# Designing a minibinder against a four helix bundle protein

The target is a four helix bundle protein from Gemmatimonadota.

Target sequence: MGLRCLPMSSGLRDLRVWQEAVALAADVVRAVRPSIRRETKVVSDAIMTTALSVASHIADGFARPSAAEQRESYLAAKRALLRLESEMAVARQAELFPAGSFGDITARGGQVSRLLTGYLVYLDRQITERDGAGPSPTPSTPPNVTTRDSARVPA

Starting binder sequence: MSKYKDMSLEELKKELEKFMPPEFAKQLFEEAGMTLEDLIQMAKNTGDKEYAEILERIKAEEKKQQ

Folding the sequences together gives this model.
């Protein structure tokens, strides 16, 4: 019976930005956990909590039904990622953890940030086309908008 | 869904261009580093069924050529 995986949302497990955010959070926990002590606890807890929230906001956005709601959650994920960078910078300057503890984490955070931007660009375009809010930078002629098939949107 | 079933890779890319101008494609693929699979997942999750079908067909056709 090999690996038993029964995800209720198989789309989420296939979402690369979510996969990378989970890996980021795991890297953060692994980097921070060995150095948790009374003197590091406040910053350690903040860093781990913020790292978890990046993945959580992405999962929340994926579960939402509208592009606008998804966009808001992905923006929250970007804000959490920036907050994580700020908290790690504090930890680095205060020398709370061994030198180099966050090296790979910085690179993965950059990858998550770029993917989130791409997802937001996609969602912004879809919102503009569905709401007729006027062209932002890239209006397009989606085939579904010109027909009653806009519910299938935009092919 | 059968609308795109028999299209060649070239025909599918032409259909995709109706949805994805070159500047939009550059933002997603080059600048954000999204893959075709990332875009398929986004299209499915936002209810863009026709878009997702075109992208899935392109992915399948490109895999055959590798």
């Amino acid at each position: 019976m090999g690996l038993r995986c029964l995800p209720m949302s198989s789309g989420l497990r296939d979402l690369r930005v979510w996969q990378e955010a989970v890996a980021l959070a795991a890297d953060v926990v692994r980097a921070v956990r060995p150095s948790i002590r009374r003197e590091t606890k406040v910053v350690s807890d903040a860093i781990m909590t913020t790292a978890l929230s990046v993945a959580s906001h992405i999962a929340d956005g994926f579960a939402r039904p509208s592009a606008a709601e998804q966009r808001e959650s992905y923006l929250a994920a970007k804000r959490a990622l920036l907050r994580l960078e700020s908290e790690m910078a504090v930890a680095r300057q205060a020398e709370l953890f061994p030198a180099g503890s966050f090296g790979d984490i910085t690179a993965r955070g950059g990858q998550v940030s770029r993917l989130l931007t791409g997802y937001l660009v996609y969602l912004d375009r879809q919102i503009t086309e569905r709401d007729g809010a006027g062209p932002s930078p890239t209006p397009s002629t989606p085939p579904n908008v010109t027909t009653r098939d806009s519910a299938r949107v935009p092919a | 869904m059968s609308k795109y079933k028999d299209m060649s890779l070239e025909e599918l890319k032409k259909e995709l261009e109706k949805f994805m101008p070159p500047e939009f494609a550059k933002q997603l693929f080059e600048e954000a580093g999204m893959t075709l699979e990332d875009l398929i997942q986004m299209a499915k999750n936002t209810g863009d069924k026709e878009y997702a079908e075109i992208l899935e067909r392109i992915k399948a056709e490109e895999k055959k050529q590798q």

All structures and outcomes described here are computed by a structural model, so they are plausible predictions that no measurement has confirmed.

## The binder's first two helices

The first step puts valine in place of Ala32, a residue in the binder's second helix that grazes the target's Arg114, Leu115 and Gly118. Computed binding goes down sharply, and the model cannot place the variant with confidence. Valine branches right beside the backbone, which helices accommodate poorly, so its shape may be the trouble. The starting design remains the template, the best design so far and the one each step builds on.

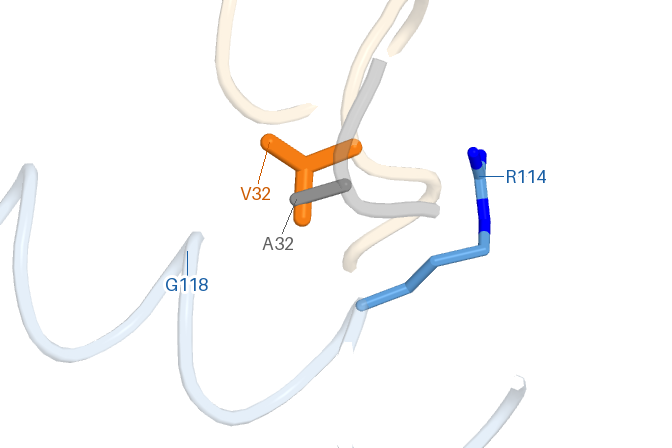
Valine (orange) in place of the binder's Ala32 (gray), with target residues Arg114 and Gly118 in blue. These views use one predicted model apiece and draw its polar contacts as dashes; some don't hold up in repeat predictions, and the text doesn't count them.

The next substitution is tyrosine in place of Lys18, in the binder's first helix, where the lysine has no lasting contact with the target. Predicted affinity falls steeply, and the template stays. No reliable pose emerges, and the contacts offer no explanation.

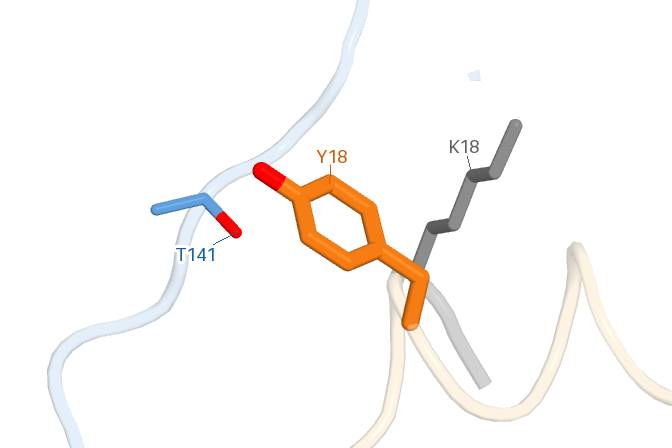
Tyrosine in place of Lys18, overlaid on the earlier pose, with target Thr141.

## Polar contacts around the third helix

In the loop after the binder's third helix, asparagine goes in place of Asp48, which hydrogen bonds to the target's Gln126. The modelled interface improves, and this variant becomes the template. Asn48 keeps the bond to Gln126, while the binder's nearby Thr46 gains one to target Tyr122. An amide can both donate and accept hydrogen bonds, whereas a carboxylate only accepts, and that versatility may help organize this polar corner.

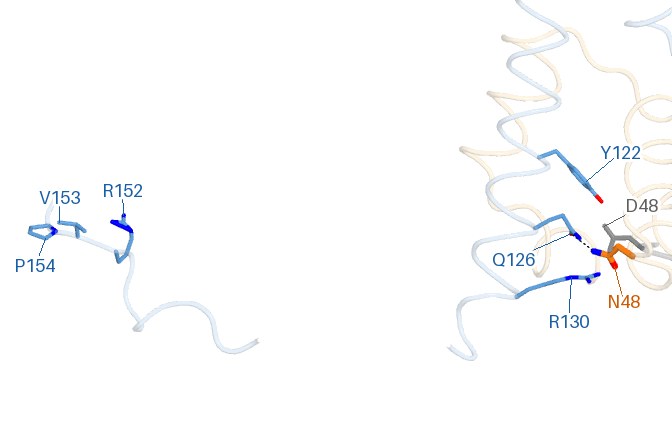
Asparagine in place of Asp48, with target residues including Tyr122, Gln126 and Arg130.

The same exchange is tried within the third helix, with asparagine in place of Asp38. This aspartate lies against the target's Arg16 and forms a salt bridge with it. By the model, the variant is far less likely to bind, and it is discarded. It has no dependable pose. Asparagine preserves the size but removes the charge, which suggests that the salt bridge anchors the binder. One chemical change can thus have opposite effects at two sites.

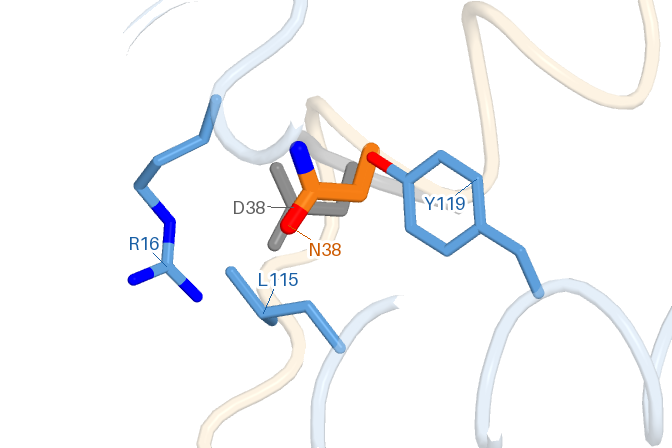
Asparagine in place of Asp38, overlaid on the earlier pose, with target Arg16, Leu115 and Tyr119.

## The face toward target Val121, Tyr122 and Arg125

One step combines glutamine in place of Phe24, tyrosine in place of Gln27 and lysine in place of Leu39. In the template, Phe24 rests on the target's Val121 and Arg125, Gln27 on Val121, and Leu39 on Tyr122. The variant ranks lower and is not kept.

The binder shifts, with Gln24 retaining only Val121 and Lys39 losing steady contact. Tyr27 reaches target Thr117 and Gly118 and hydrogen bonds to the backbone of Arg114, but the binder's Met42 leaves target Leu123, and its Asn45 loses a bond to the backbone of target Phe62. Making two hydrophobic contact residues polar plausibly costs more than the tyrosine adds, though the three effects cannot be separated.

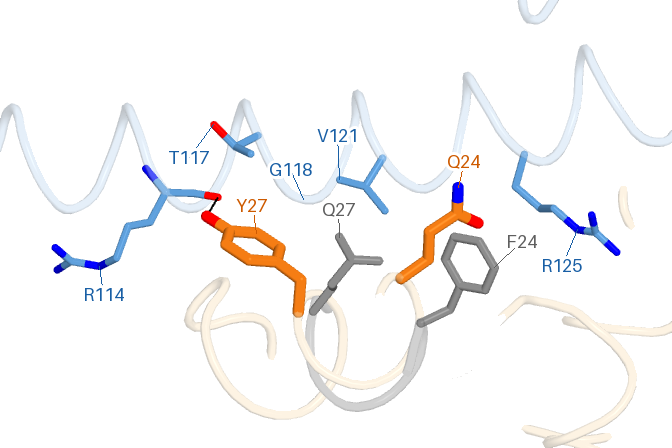
Glutamine in place of Phe24 and tyrosine in place of Gln27, with target Arg114, Thr117, Gly118, Val121 and Arg125.

Alanine in place of Phe24 then tests that second-helix position alone, removing the ring that covers target Val121 and Arg125. Computed binding goes down, so the phenylalanine stays. Ala24 merely brushes Arg125. Together with the glutamine variant, this suggests a need for a large nonpolar surface, able to cover both the valine and the hydrocarbon stem of the arginine.

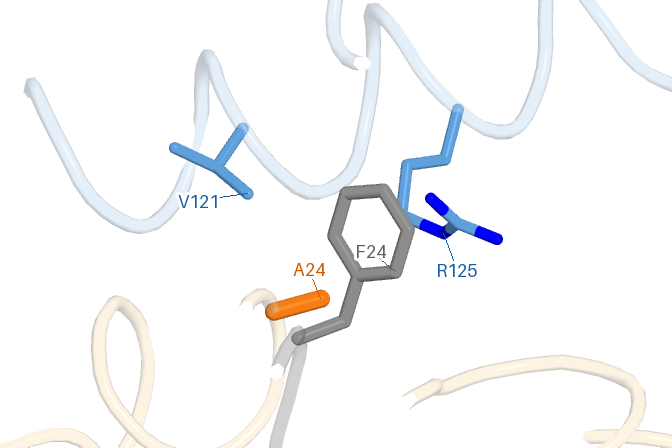
Alanine in place of Phe24, with target Val121 and Arg125.

One helical turn along, methionine goes in place of the binder's Gln27, which leans on target Val121. The modelled interface deteriorates badly, leaving the template as it was. Met27 makes no consistent contact with the target, but losing so modest an interaction does not account for so large a drop.

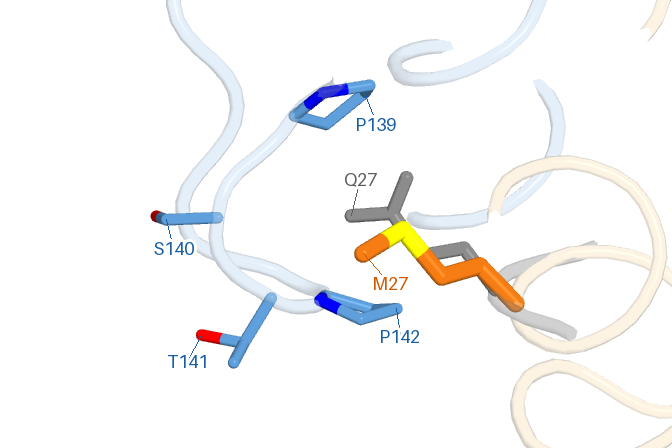
Methionine in place of Gln27, with the earlier binder overlaid on the new pose and target Pro139, Ser140, Thr141 and Pro142.

The following step brings together glutamine in place of Pro21, valine in place of Glu31 and glutamine in place of Thr46. The binder's Pro21 sits against target Arg125, Glu31 skims Arg114, and Thr46 both touches and hydrogen bonds to Tyr122. Predicted affinity falls a long way, and all three substitutions are dropped. The model finds no convincing pose. A loop that has lost its rigid proline, a valine in a helix and a disturbed hydrogen bond are all possible causes.

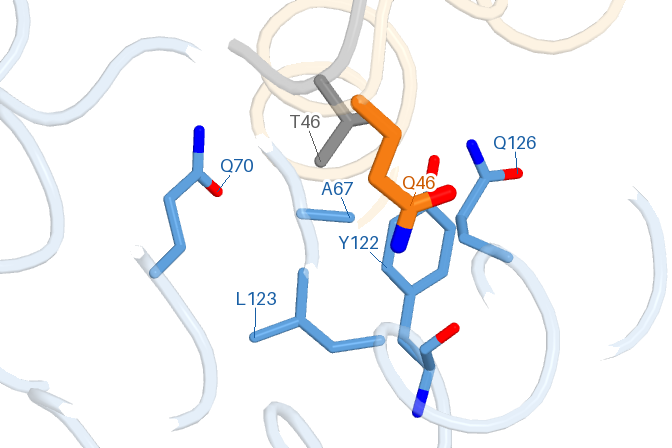
Glutamine in place of Thr46, overlaid on the earlier pose, with target Ala67, Gln70, Tyr122, Leu123 and Gln126.

## The third helix and the binder's periphery

Leucine is tried in place of Gln41, a third-helix residue that only just reaches the target's Gly11. The variant is more likely to bind, by the model, and takes over as the template. The pose adjusts, and Leu41 nestles against target Gly11, Asp14, Leu15 and Phe62. Leu15 and Phe62 offer a hydrophobic patch, which a leucine probably buries more favorably than a polar glutamine can.

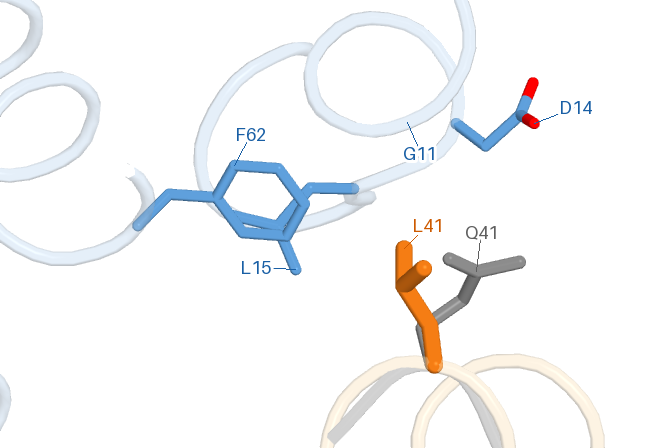
Leucine in place of Gln41, with the earlier binder overlaid on the new pose and target Gly11, Asp14, Leu15 and Phe62.

Between the binder's first two helices, leucine goes in place of Pro21, the loop residue resting on target Arg125. This design ranks far lower and is set aside. As with the earlier variant carrying glutamine here, no trustworthy pose is found. Leucine is also nonpolar, so the likelier loss is proline's restraint on the backbone, which may hold the turn in shape.

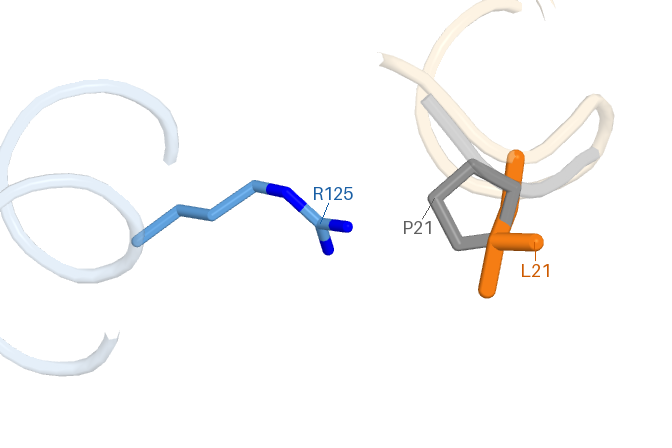
Leucine in place of Pro21, with target Arg125.

Serine in place of Glu37 changes a third-helix residue that has no regular partner on the target. Computed binding holds about level, and the template is retained. Ser37 finds no partner either. The binder's Met42 picks up target Tyr74, while its Phe19, Gln27 and Asn48 lose contacts with target Arg125, Val121 and Tyr122, respectively. Individual contacts can evidently come and go with little net effect.

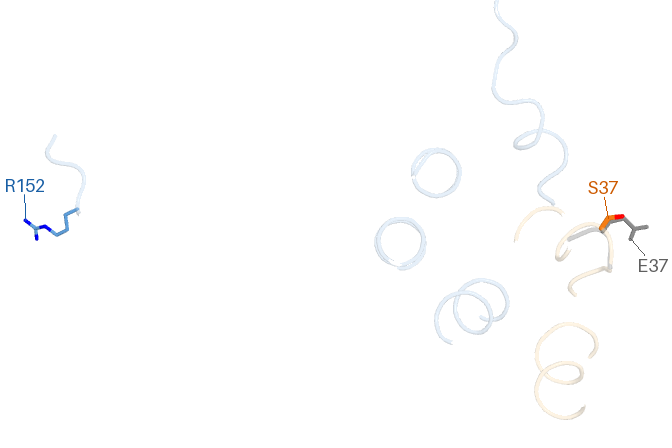
Serine in place of Glu37, with target Arg152.

In the binder's fourth helix, aspartate goes in place of Ile58, which makes no sustained contact with the target. Predicted affinity falls, and the isoleucine is kept. Asp58 also stays clear of the target, yet the pose moves: the binder's Asp38 comes off target Tyr119, and its Asn48 loses the hydrogen bond to target Tyr122. Isoleucine may support the binder's own core, where a charge would disturb the helices that present the binding surface.

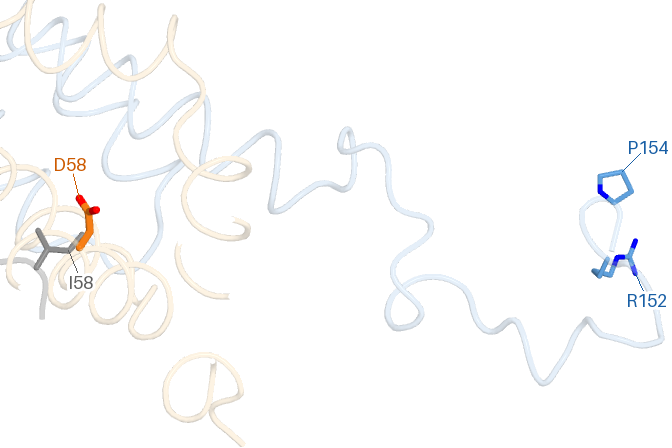
Aspartate in place of Ile58, with target Arg152 and Pro154.

Another step puts valine in place of Asp38, which in this template touches target Tyr119 as well as pairing with Arg16. Computed binding goes down heavily, and the aspartate remains. The model cannot settle on a pose. Neither a polar nor a nonpolar neutral residue has served here, strengthening the inference that the negative charge matters.

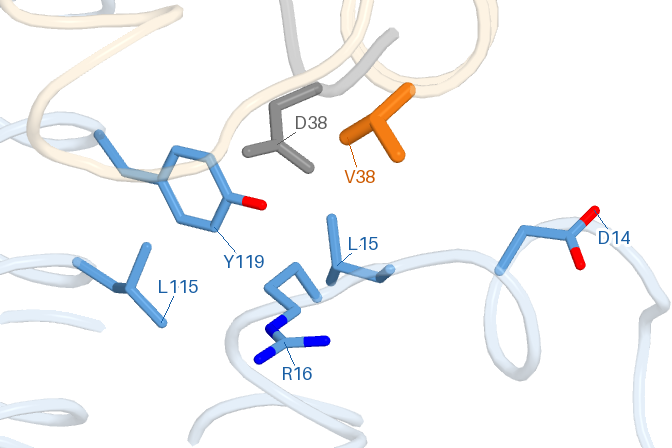
Valine in place of Asp38, with target Asp14, Leu15, Arg16, Leu115 and Tyr119.

Tyrosine in place of Leu9 alters a position in the binder's first helix that lies off the interface. The variant ranks about the same and is not adopted. Tyr9 gains no steady contact, and the binder's Asn48 loses its bond to target Tyr122. With nothing on the target to engage, the ring seems simply to be tolerated.

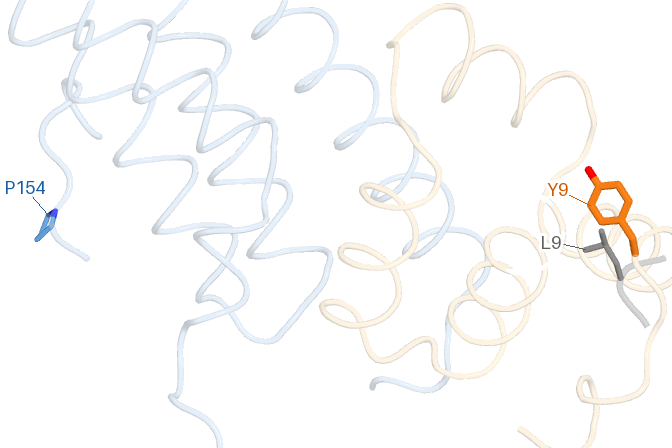
Tyrosine in place of Leu9, with target Pro154.

## The second helix and the rim of the interface

The next step joins tyrosine in place of Ala32, aspartate in place of Tyr51 and leucine in place of Lys59. Ala32 lightly touches target Arg114, Leu115 and Gly118. In the binder's fourth helix, Tyr51 lies on target Tyr122, while Lys59 has no steady partner. The modelled interface improves, and all three substitutions enter the template.

Tyr32 now spreads over target Arg114, Thr117 and Gly118, whereas Asp51 only grazes Gln126 and Leu59 stays out of contact. The binder's Met20 gains target Tyr122, the backbone of its Glu31 bonds to Arg114, and its Thr46 meets Ala67. In exchange, Phe24 loses its contact with Tyr122, Thr46 its bond to that residue, and Gln27 its packing on Val121.

Glycine leaves an open patch on a helix that a flat ring can cover, so Tyr32 is a plausible contributor, although no variant isolates it. Its fit also suggests that valine's problem at this position was shape more than size.

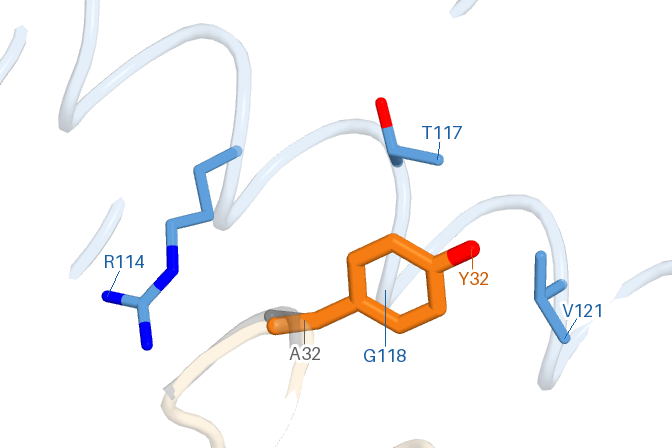
Tyrosine in place of Ala32, with target Arg114, Thr117, Gly118 and Val121.

Asparagine in place of Asp6, isoleucine in place of Leu28 and phenylalanine in place of Leu41 are then tried together. The binder's Asp6 is in a loop away from the interface, Leu28 covers target Gly118 and Val121, and Leu41 sits on Asp14, Leu15 and Phe62. The model makes this variant less likely to bind, so the template stands.

Asn6 remains unengaged, Ile28 keeps only Gly118, and Phe41 holds the leucine's partners while adding Gly11. The binder's Met42 gains target Tyr74, but Met20 leaves Tyr122 and Asp38 loses its packing against Arg16. Isoleucine's branching may spoil the fit to Val121, or the bulkier ring may nudge the third helix.

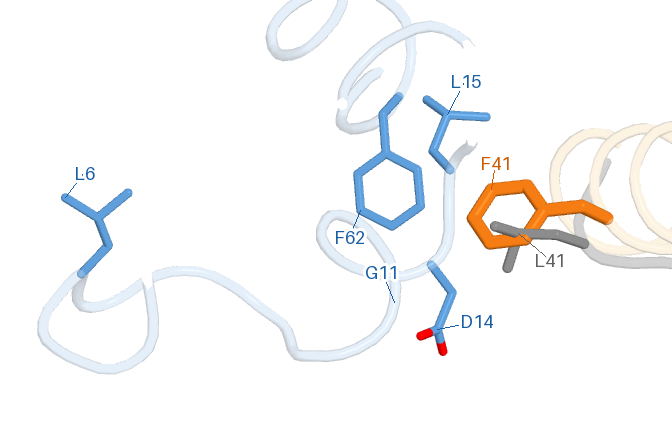
Phenylalanine in place of Leu41, with target Leu6, Gly11, Asp14, Leu15 and Phe62.

Asparagine in place of Asp6 is next tested alone, again at a binder position without a target partner. Predicted affinity is essentially unchanged, and the aspartate is retained. Asn6 makes no steady contact, though the backbone bond from the binder's Glu31 to target Arg114 disappears. The previous decline therefore probably comes from Ile28, Phe41 or both.

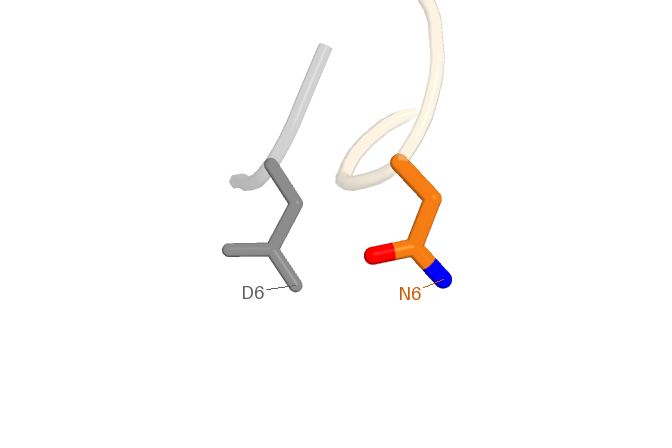
Asparagine in place of Asp6, with no target residue near enough to be drawn.

Leucine goes in place of the binder's Gln27, which by now only brushes target Val121. Computed binding scarcely moves, and the template is unchanged. Leu27 touches Val121 just as lightly, so added hydrophobicity appears to gain little at this edge. Why methionine fared so much worse in an earlier template remains unexplained.

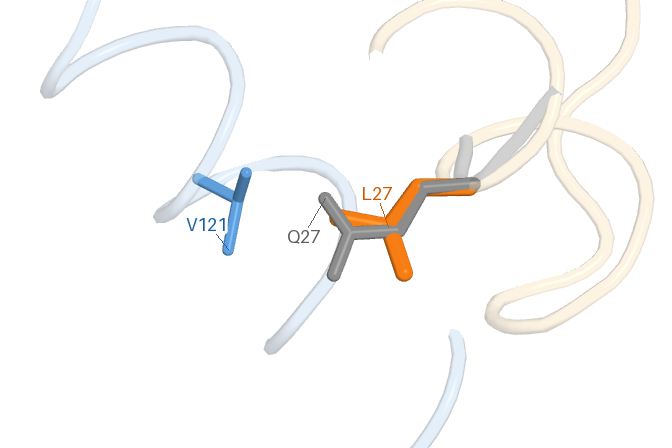
Leucine in place of Gln27, with target Val121.

## What this target wants from a binder

The best design carries Tyr32, Leu41, Asn48, Asp51 and Leu59. It ranks far higher than the starting design, and its interface is predicted with confidence.

Final binder sequence: MSKYKDMSLEELKKELEKFMPPEFAKQLFEEYGMTLEDLILMAKNTGNKEDAEILERILAEEKKQQ

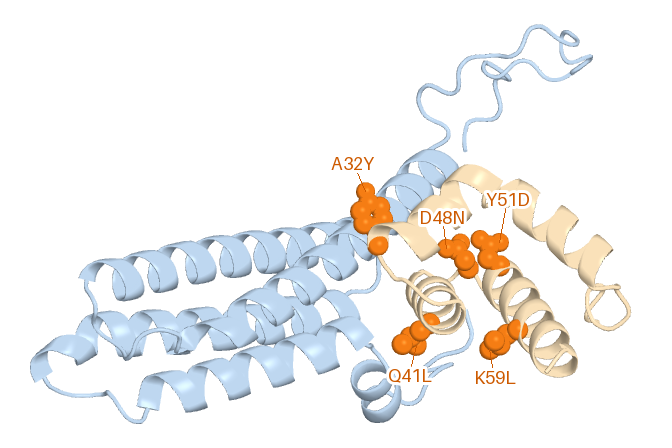
The whole final complex, with the target in pale blue, the binder in pale orange and the side chains that differ from the start as orange spheres.

The predictions favor nonpolar coverage of the target helix running from Arg114 to Arg125. On the binder, that means a large hydrophobic residue such as Phe24 over target Val121 and Arg125, with Pro21 shaping the turn beside it. Leu28, and probably the ring of Tyr32, suit the surface around target Gly118. The binder's Met20, Met34, Leu39 and Met42 extend the coverage across target Tyr119, Tyr122 and Leu123, though none was varied alone. Leucine at binder position 41 suits the neighboring patch at target Leu15 and Phe62.

Around this core, the model favors a negative charge at binder position 38 facing target Arg16, and a neutral amide at 48, which hydrogen bonds to target Gln126 and Arg130. The binder's Asn45 adds a bond to the backbone of target Phe62.

The predictions argue against neutralizing the binder's Asp38, replacing Pro21, shrinking Phe24, or placing valine at 32 or methionine at 27. They also caution against treating every position outside the interface as free: the substitutions tried at binder positions 6, 9 and 37 are tolerated, but tyrosine at 18 and aspartate at 58 both lower computed binding.